# Editing a minibinder against a Spirochaetota OmpA-like domain

Target, an OmpA-like domain-containing protein from unclassified Spirochaetota: MKRTLSLTIASLMMIVFFNSCSDTKQAKTETVKTAATDPMVKSGTGGDSMLIDEINRQVRGFSIDGFPGGSAKLSGSKDLDNMKNIVGLLVPIIDRVPDGYVMRITGHCADYESVLEQKRVSTARALKVYNELKKAGVSSKKISYKGAGINEPLEDYPAKGKEQRSVTFKAVKR

Starting binder, 75 residues: QLSKAEYVFRIRKVKDPFELLELITTFIAQARKNGEDPLPIKKKIAELLKDIVKKNPDDKMIKMIYKFFLNKIKQ

Modelled complex:
Amino acid sequence: MKRTLSLTIASLMMIVFFNSCSDTKQAKTETVKTAATDPMVKSGTGGDSMLIDEINRQVRGFSIDGFPGGSAKLSGSKDLDNMKNIVGLLVPIIDRVPDGYVMRITGHCADYESVLEQKRVSTARALKVYNELKKAGVSSKKISYKGAGINEPLEDYPAKGKEQRSVTFKAVKR
Amino acid sequence: QLSKAEYVFRIRKVKDPFELLELITTFIAQARKNGEDPLPIKKKIAELLKDIVKKNPDDKMIKMIYKFFLNKIKQ
Repeated sequence: MKRTLSLTIASLMMIVFFNSCSDTKQAKTETVKTAATDPMVKSGTGGDSMLIDEINRQVRGFSIDGFPGGSAKLSGSKDLDNMKNIVGLLVPIIDRVPDGYVMRITGHCADYESVLEQKRVSTARALKVYNELKKAGVSSKKISYKGAGINEPLEDYPAKGKEQRSVTFKAVKR
Repeated sequence: QLSKAEYVFRIRKVKDPFELLELITTFIAQARKNGEDPLPIKKKIAELLKDIVKKNPDDKMIKMIYKFFLNKIKQ
């Protein structure tokens, strides 16, 4: 049985998309005078939106963690094995990310340091994983990275928890 | 929203590793949204994944999903 969100979400979105939007941003101007020949591309976002939601449900539990405080260096064998395994899973998942989107690699930190240090270490963690994905054969056009400091905490863990020393993944519009 | 029994049934039947990954992460996320302790669900998922790996010994992605999940539930 193929499980797609398309049947549930697509039918609601298609009804709303066709009936309520009707090329709406252009329509106010164009309903006055002209038939719209302007091919504003909004239909591609409907199908891609469902695929992006599916991809994000697949990766939302991924966390590459085990970074020491103040560092982007993984050295424990268990933590390196976890990174290798998640990178291996991400390669085929990122391949499914459609044009116009990227897998965003977000670094995090525990709430202990200055804002400047939080940004530095979270960015360095994200860059570490970004480079691992490139080494695994992922095109740099399909990925991006950022450090979130403490501004995008992992919800299941305390802001000061070691689990915040991590890297996470979300497919986003480029 | 699926019942616990429906998640278990679908996980047993799924052929597509991407769908398998989506099912297990969604099952855990739903339990948390409902205020449930996810540990019993994680243990059930571990049993199901062990069987799936045994039935698909040459599928690298299924093995990596199992390993990811074991790493996630580790003490």

The site combined a largely nonpolar patch of the target (Phe62, Ile86, Leu89, Pro92, Ile93) with polar surroundings, including Arg57, Gln58, Arg60, Asp81, Asn85 and Asp156. The starting binder met it mainly with helix 2, through Phe18, Leu21, Glu22, Thr25, Thr26 and Arg32, and helix 4, through Met61, Met64, Lys67, Phe68, Asn71 and Lys72.

All structures and binding effects here were computed, not measured, and may be mistaken. Each variant was built on the current lead, initially the starting binder, and compared with it.

## Phe18Ile/Leu23Met/Lys67Arg

This variant ranked worse. In helix 2, Phe18 had lain against the target's Gln58, Pro92, Ile93 and Arg96, whereas the smaller isoleucine reached only Gln58 and Arg96. Arg67 stayed against target Asn85 but lacked the lysine's salt bridge to Asp81, and position 23 had no steady contact either way. The pose shifted. Reduced nonpolar coverage was a plausible cause, though the edits were not separated.

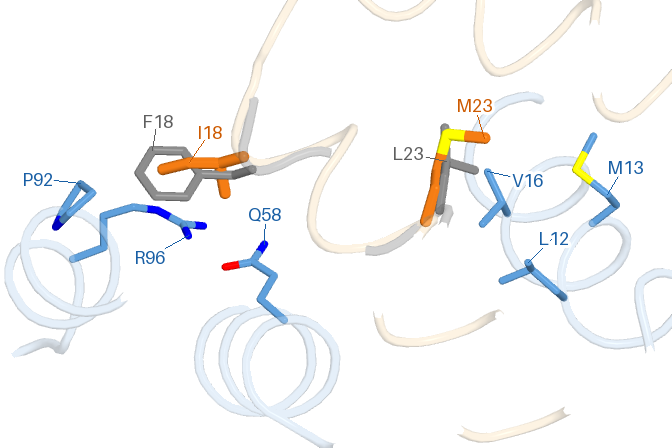
Phe18Ile and Leu23Met near target Gln58, Pro92 and Arg96, with the old binder laid onto the new pose (old side chains gray, new ones orange, target residues blue). In every panel, a dashed line is a polar contact in that particular model; the text follows the consensus of the predictions, so the two can differ.

## Arg10Ser/Leu21Met/Thr25Asp

Computed binding went down sharply. Met21 kept the leucine's contact with target Phe62 but not with Gln58. Thr25 had hydrogen-bonded to the backbone of target Arg57; aspartate, whose side chain normally cannot donate a hydrogen bond, found no steady partner. The binder moved, losing the links from Thr26 to target Arg60 and from Arg32 to target Asp156. Position 10, in helix 1, had no steady contact before or after.

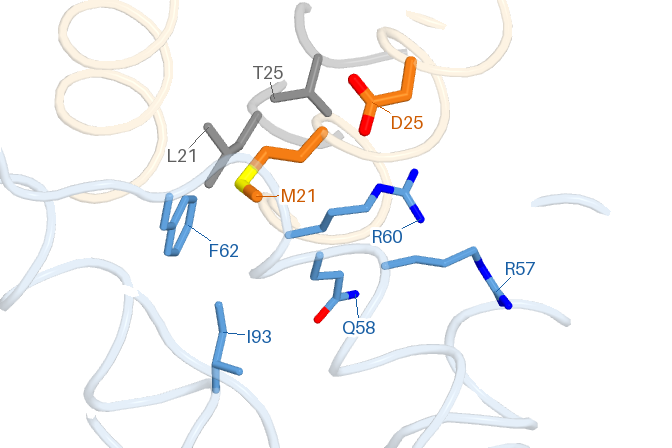
Leu21Met and Thr25Asp beside target Arg57, Gln58, Arg60 and Phe62.

## Thr25Gln

Thr25Gln ranked better and became the current lead. The longer side chain traded threonine's hydrogen bond to the target's Arg57 backbone for one to the Gln58 backbone, and also rested against Gln58. In the adjusted pose, Phe18 gained a backbone hydrogen bond with target Gln58, Glu22 met target Glu54, and Ala29 met target Arg60, although Phe68 left target Gly61 and Leu89. Glutamine's reach and neutral amide probably seated helix 2 more closely.

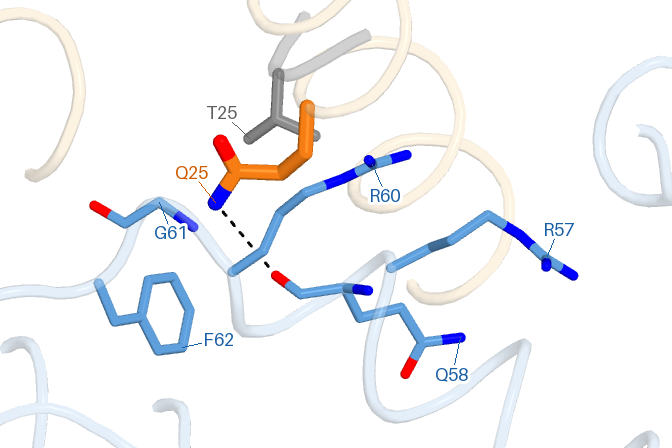
Thr25Gln with the target's Arg57, Gln58, Arg60, Gly61 and Phe62.

## Phe18Tyr/Gln25Met/Arg32Gln

Together these edits ranked worse. Met25 lay against the target's Gln58, Gly61 and Phe62 but lost the backbone hydrogen bond. Gln32 replaced the salt bridge to target Asp156 with a hydrogen bond. Tyr18 kept most of the phenylalanine's contacts in a shifted pose, apart from packing against target Gln58. Any of these changes could have contributed.

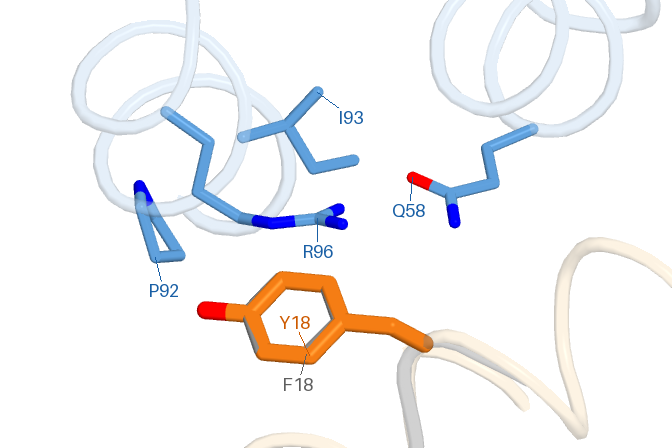
Phe18Tyr among target Gln58, Pro92, Ile93 and Arg96, with the old binder laid onto the new pose.

## Leu21Tyr/Glu22Gln/Gln25Ser

The variant ranked far worse, and it could not be placed on the target with confidence. It put a bulky ring where Leu21 had fitted against target Gln58 and Phe62, removed the charge behind Glu22's salt bridge to target Arg57, and shortened the side chain that had reached the Gln58 backbone. Without a reliable pose, their separate effects remained unknown.

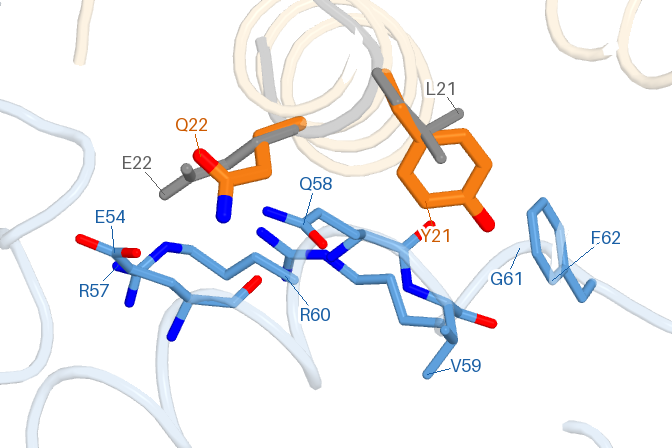
Glu22Gln and Leu21Tyr near target Glu54, Arg57, Gln58 and Phe62, with the variant laid onto the earlier design's pose.

## Lys72Arg

Computed binding was essentially unchanged, and the current lead stayed. Lys72, in helix 4, only grazed the target's Gly61 and Ser63. Arginine did the same and also brushed Tyr157, so either positive side chain seemed acceptable at this edge.

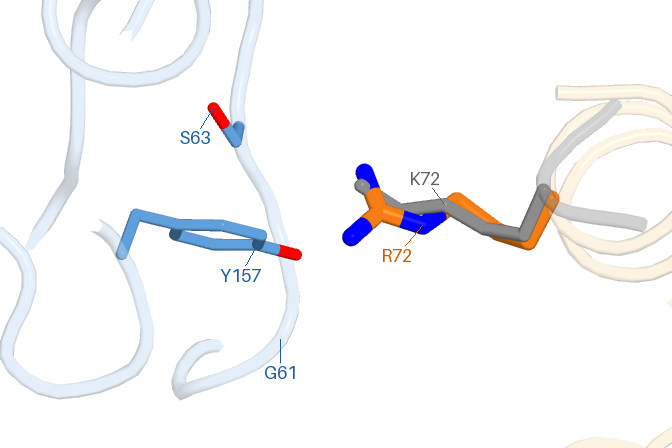
Lys72Arg beside target Gly61, Ser63 and Tyr157.

## Leu2Tyr/Leu21Met/Asn71His

This combination ranked far worse. Met21 again lost target Gln58, now lying against Phe62 and Ile93, and the pose moved. Tyr2 gave up the leucine's contacts with target Ser6 and Leu7. His71 kept the asparagine's hydrogen bond to target Asn82 and added one to Asp65, while binder Lys74 came near the like-charged target Lys78. The recurrence of Met21 in a poor variant made it a suspect, without isolating it.

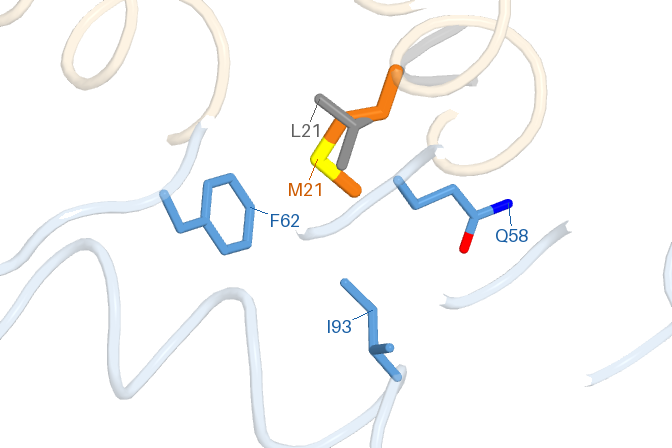
Leu21Met near target Gln58, Phe62 and Ile93, with the old binder laid onto the new pose.

## Met64Leu/Phe68Gln/Gln75Pro

Computed binding went down steeply, and no dependable pose emerged. In the current lead, Met64 had covered the target's Asn85, Gly88 and Leu89, Phe68 had sat against Phe62 and Ile86, and the terminal Gln75 had only skimmed Asp65. Replacing an aromatic ring with a polar amide on that nonpolar surface was the likeliest problem, but this variant alone could not establish it.

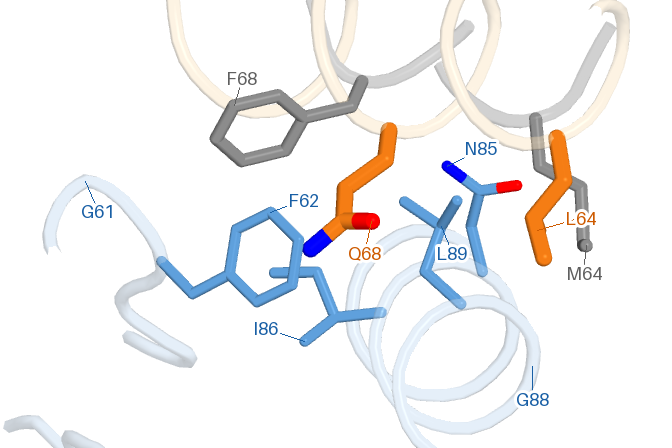
Phe68Gln and Met64Leu near target Phe62, Asn85, Ile86 and Leu89, with the variant laid onto the earlier design's pose.

## Leu21Phe

On its own, Leu21Phe ranked far worse. The ring touched target Phe62 but lost the leucine's contact with Gln58. As the binder shifted, both Phe18 and Gln25 lost their hydrogen bonds with target Gln58, and Glu22 left target Glu54. Being hydrophobic was evidently not enough here: leucine's compact, branched shape probably allowed its neighbours on helix 2 to settle against the target.

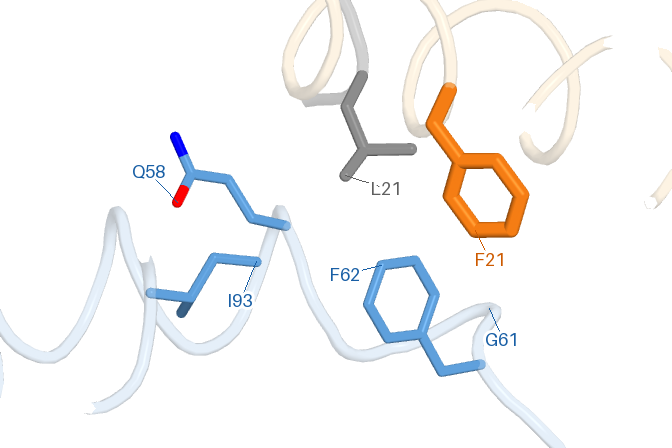
Leu21Phe with target Gln58, Gly61, Phe62 and Ile93.

## Lys67Arg

Tested alone, Lys67Arg ranked about the same and was not kept. Arginine preserved both the salt bridge to target Asp81 and the contact with Asn85. This suggested that the first variant's decline came from its other edits or from their combination.

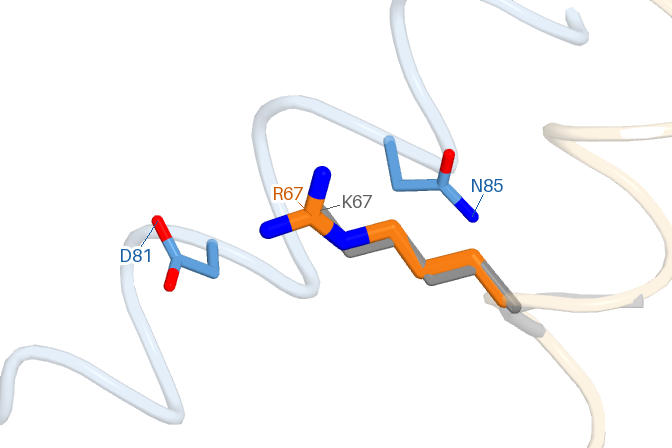
Lys67Arg facing target Asp81 and Asn85.

## Leu48Ala

Computed binding held roughly level, leaving the current lead in place. Neither residue at this helix 3 position touched the target steadily. The pose nevertheless shifted: Gln25 gained a hydrogen bond to the target's Gly61 backbone and Arg32 one to target Tyr157, while Phe18, Glu22 and Ala29 each gave up a contact. These exchanges may have balanced out.

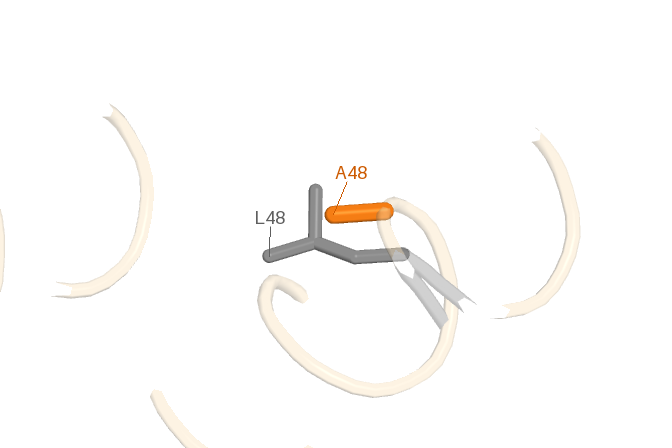
Leu48Ala, with no target residue close enough to be drawn.

## Leu2Phe

The ranking hardly moved with Leu2Phe, which was not carried forward. Phenylalanine lost the leucine's contacts with target Ser6 and Leu7, and the pose shifted. Those contacts, made by the binder's N-terminal loop, appeared dispensable.

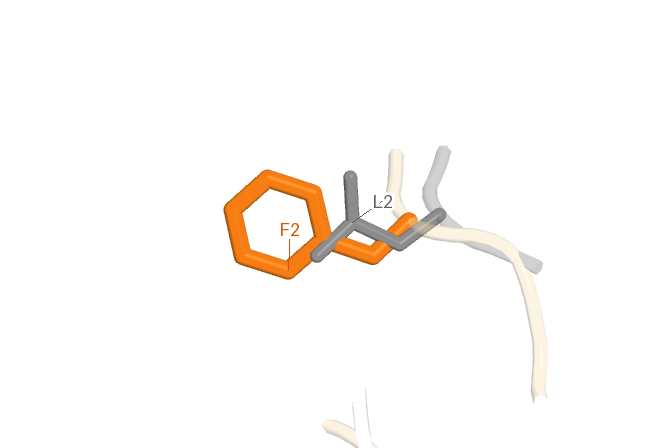
Leu2Phe, with the old binder laid onto the new pose and no target residue near enough to draw.

## Gln1Ser

Gln1Ser left computed binding about where it was, and the current lead remained. Glutamine had made only glancing contact with target Arg3 and serine made no steady contact, so little seemed to depend on this terminus.

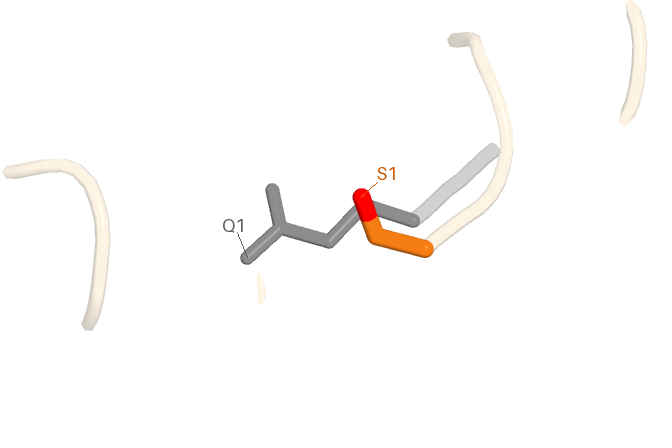
Gln1Ser, with the old binder laid onto the new pose and no target residue in drawing range.

## Gln1Trp/Gln25Thr/Phe68Val

This variant ranked far worse. Thr25 returned to the target's Arg57 backbone, and the contacts that Glu22 and Ala29 had gained with Gln25 disappeared. Trp1 found no steady partner. Val68 still touched target Phe62 and Ile86 and added Asn85, so its list of partners did not explain the drop. Undoing Thr25Gln probably accounted for some of it, and valine's smaller surface may have added more.

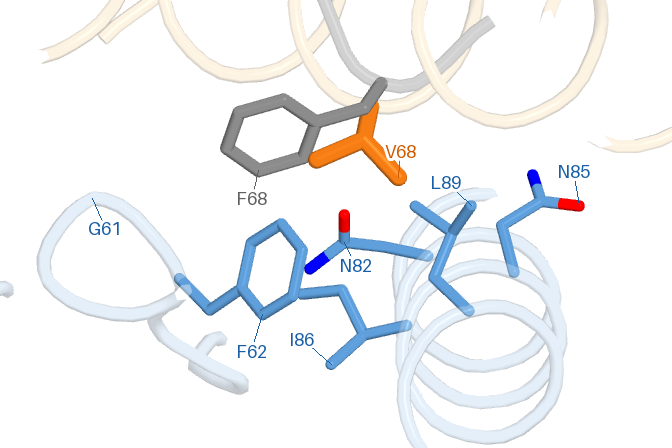
Phe68Val near target Phe62, Asn85, Ile86 and Leu89.

## Leu21Lys/Gln25Arg/Arg32Val

Computed binding went down by a wide margin. Arg25 lost the hydrogen bond to target Gln58 and put a positive charge near target Arg60, while Val32 lost the salt bridge to target Asp156. Lys21 kept the leucine's partners and hydrogen-bonded to the target backbone at Arg57 and Arg60. In the shifted pose, binder Asp16 and Glu22 formed new salt bridges, but Phe18 came away from target Pro92 and Arg96. The added polar contacts apparently did not compensate.

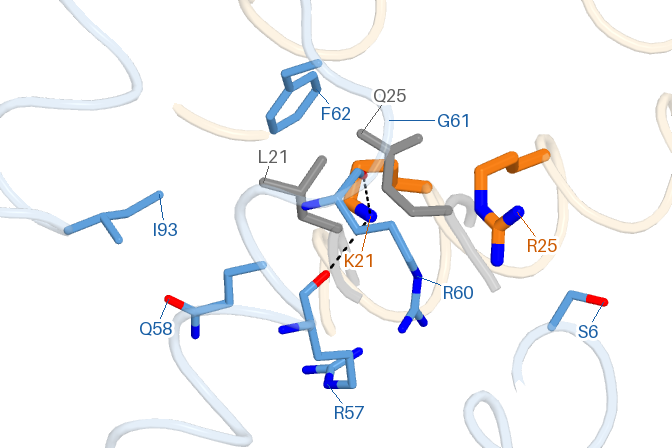
Leu21Lys and Gln25Arg beside target Arg57, Gln58, Arg60 and Phe62.

## Gln1Tyr/Arg10Phe/Leu21Asp

The three edits ranked far worse and left the binder's placement uncertain. Gln1 and Arg10 had touched only the target's N-terminal stretch, at Arg3 and Leu7 respectively. Leu21 had been central, against target Gln58 and Phe62. Burying a carboxylate there would be costly, making Leu21Asp the most plausible cause, though not a proven one.

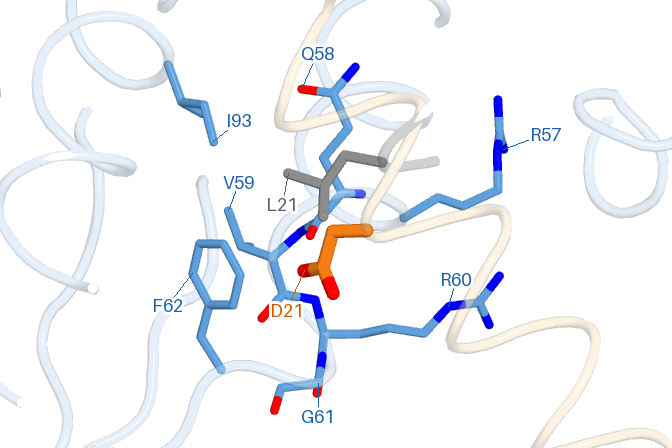
Leu21Asp near target Arg57, Gln58, Phe62 and Ile93, with the variant laid onto the earlier design's pose.

## Met64Leu/Ile73Val/Gln75Pro

This variant ranked better and became the current lead, with all three edits retained. Leu64 kept the methionine's contacts with target Gly88 and Leu89 but released Asn85. Phe68 regained target Leu89, Arg32 hydrogen-bonded to target Tyr157, and Lys67 exchanged its salt bridge to target Asp81 for a backbone hydrogen bond with Asn85. Position 73 still had no steady contact, and Pro75 just brushed target Lys78.

Better packing around target Leu89 may have helped, but no single edit could be credited. Since Met64Leu and Gln75Pro had also accompanied Phe68Gln, this result pointed more strongly to the loss of Phe68 in that earlier variant.

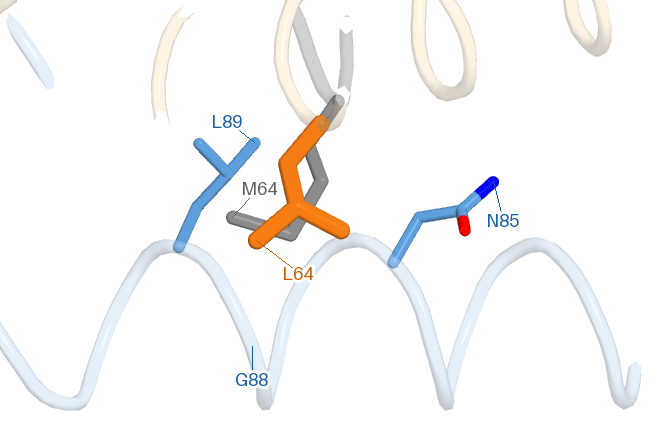
Met64Leu against target Asn85, Gly88 and Leu89.

## Leu64Asp

With Leu64Asp, computed binding went down. Aspartate still touched target Leu89 and made a backbone hydrogen bond with Asn85, but lost Gly88. Lys67 recovered its salt bridge to target Asp81, while Asn71 lost its hydrogen bonds with target Lys78. A charged group was probably a poor cover for the nonpolar surface that methionine and leucine had both occupied.

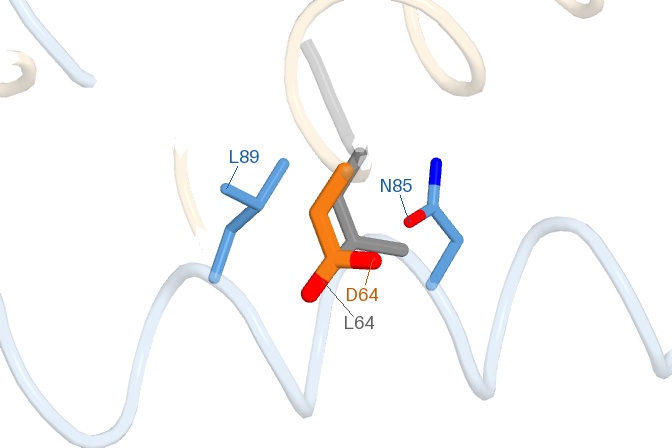
Leu64Asp near target Asn85 and Leu89, with the old binder laid onto the new pose.

## The final design

The best design carried Thr25Gln/Met64Leu/Ile73Val/Gln75Pro. It ranked far better than the starting binder, and its interface was predicted with confidence.

Final sequence: QLSKAEYVFRIRKVKDPFELLELIQTFIAQARKNGEDPLPIKKKIAELLKDIVKKNPDDKMIKLIYKFFLNKVKP

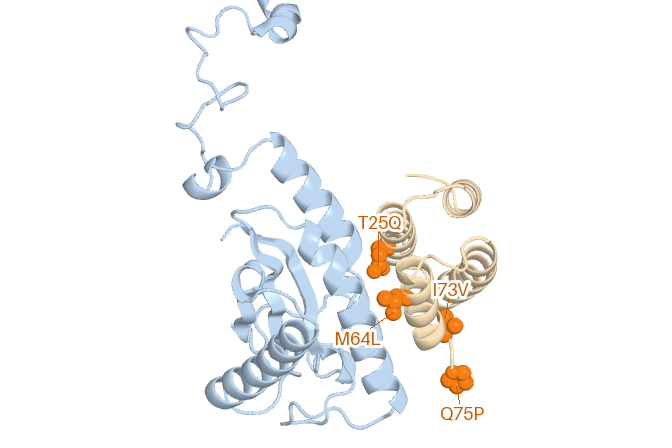
The final complex, with the target pale blue, the binder pale orange and the side chains that differ from the start as orange spheres.

## What this target wants from a binder

On helix 2, the predictions favored leucine at 21, against target Gln58 and Phe62, and glutamine at 25, hydrogen-bonded to the target's Gln58 backbone. Both preferences were supported by single edits. Every variant replacing Leu21 ranked far worse, although only phenylalanine was tested alone. Evidence from combined edits also favored keeping Phe18 over target Pro92 and Ile93, Glu22 opposite target Arg57, and Arg32 opposite target Asp156.

On helix 4, the predictions favored nonpolar coverage of the target's Phe62, Ile86, Gly88 and Leu89, supplied by Met61, Leu64 and Phe68. Leucine ranked above aspartate at 64, while the case for an aromatic ring at 68 was indirect. Nearer the edge, Asn71 and Lys74 made backbone hydrogen bonds with target Lys78. Lysine and arginine ranked alike at 67 and 72, and the single edits at 1, 2 and 48 made little difference.

The changes to avoid, according to the predictions, were a bulky ring at 21, a negative charge at 64 and, less certainly, a charge at 21 or 25 or a smaller or polar residue at 68. Extra hydrogen bonds and salt bridges did not rescue variants that disturbed this central packing.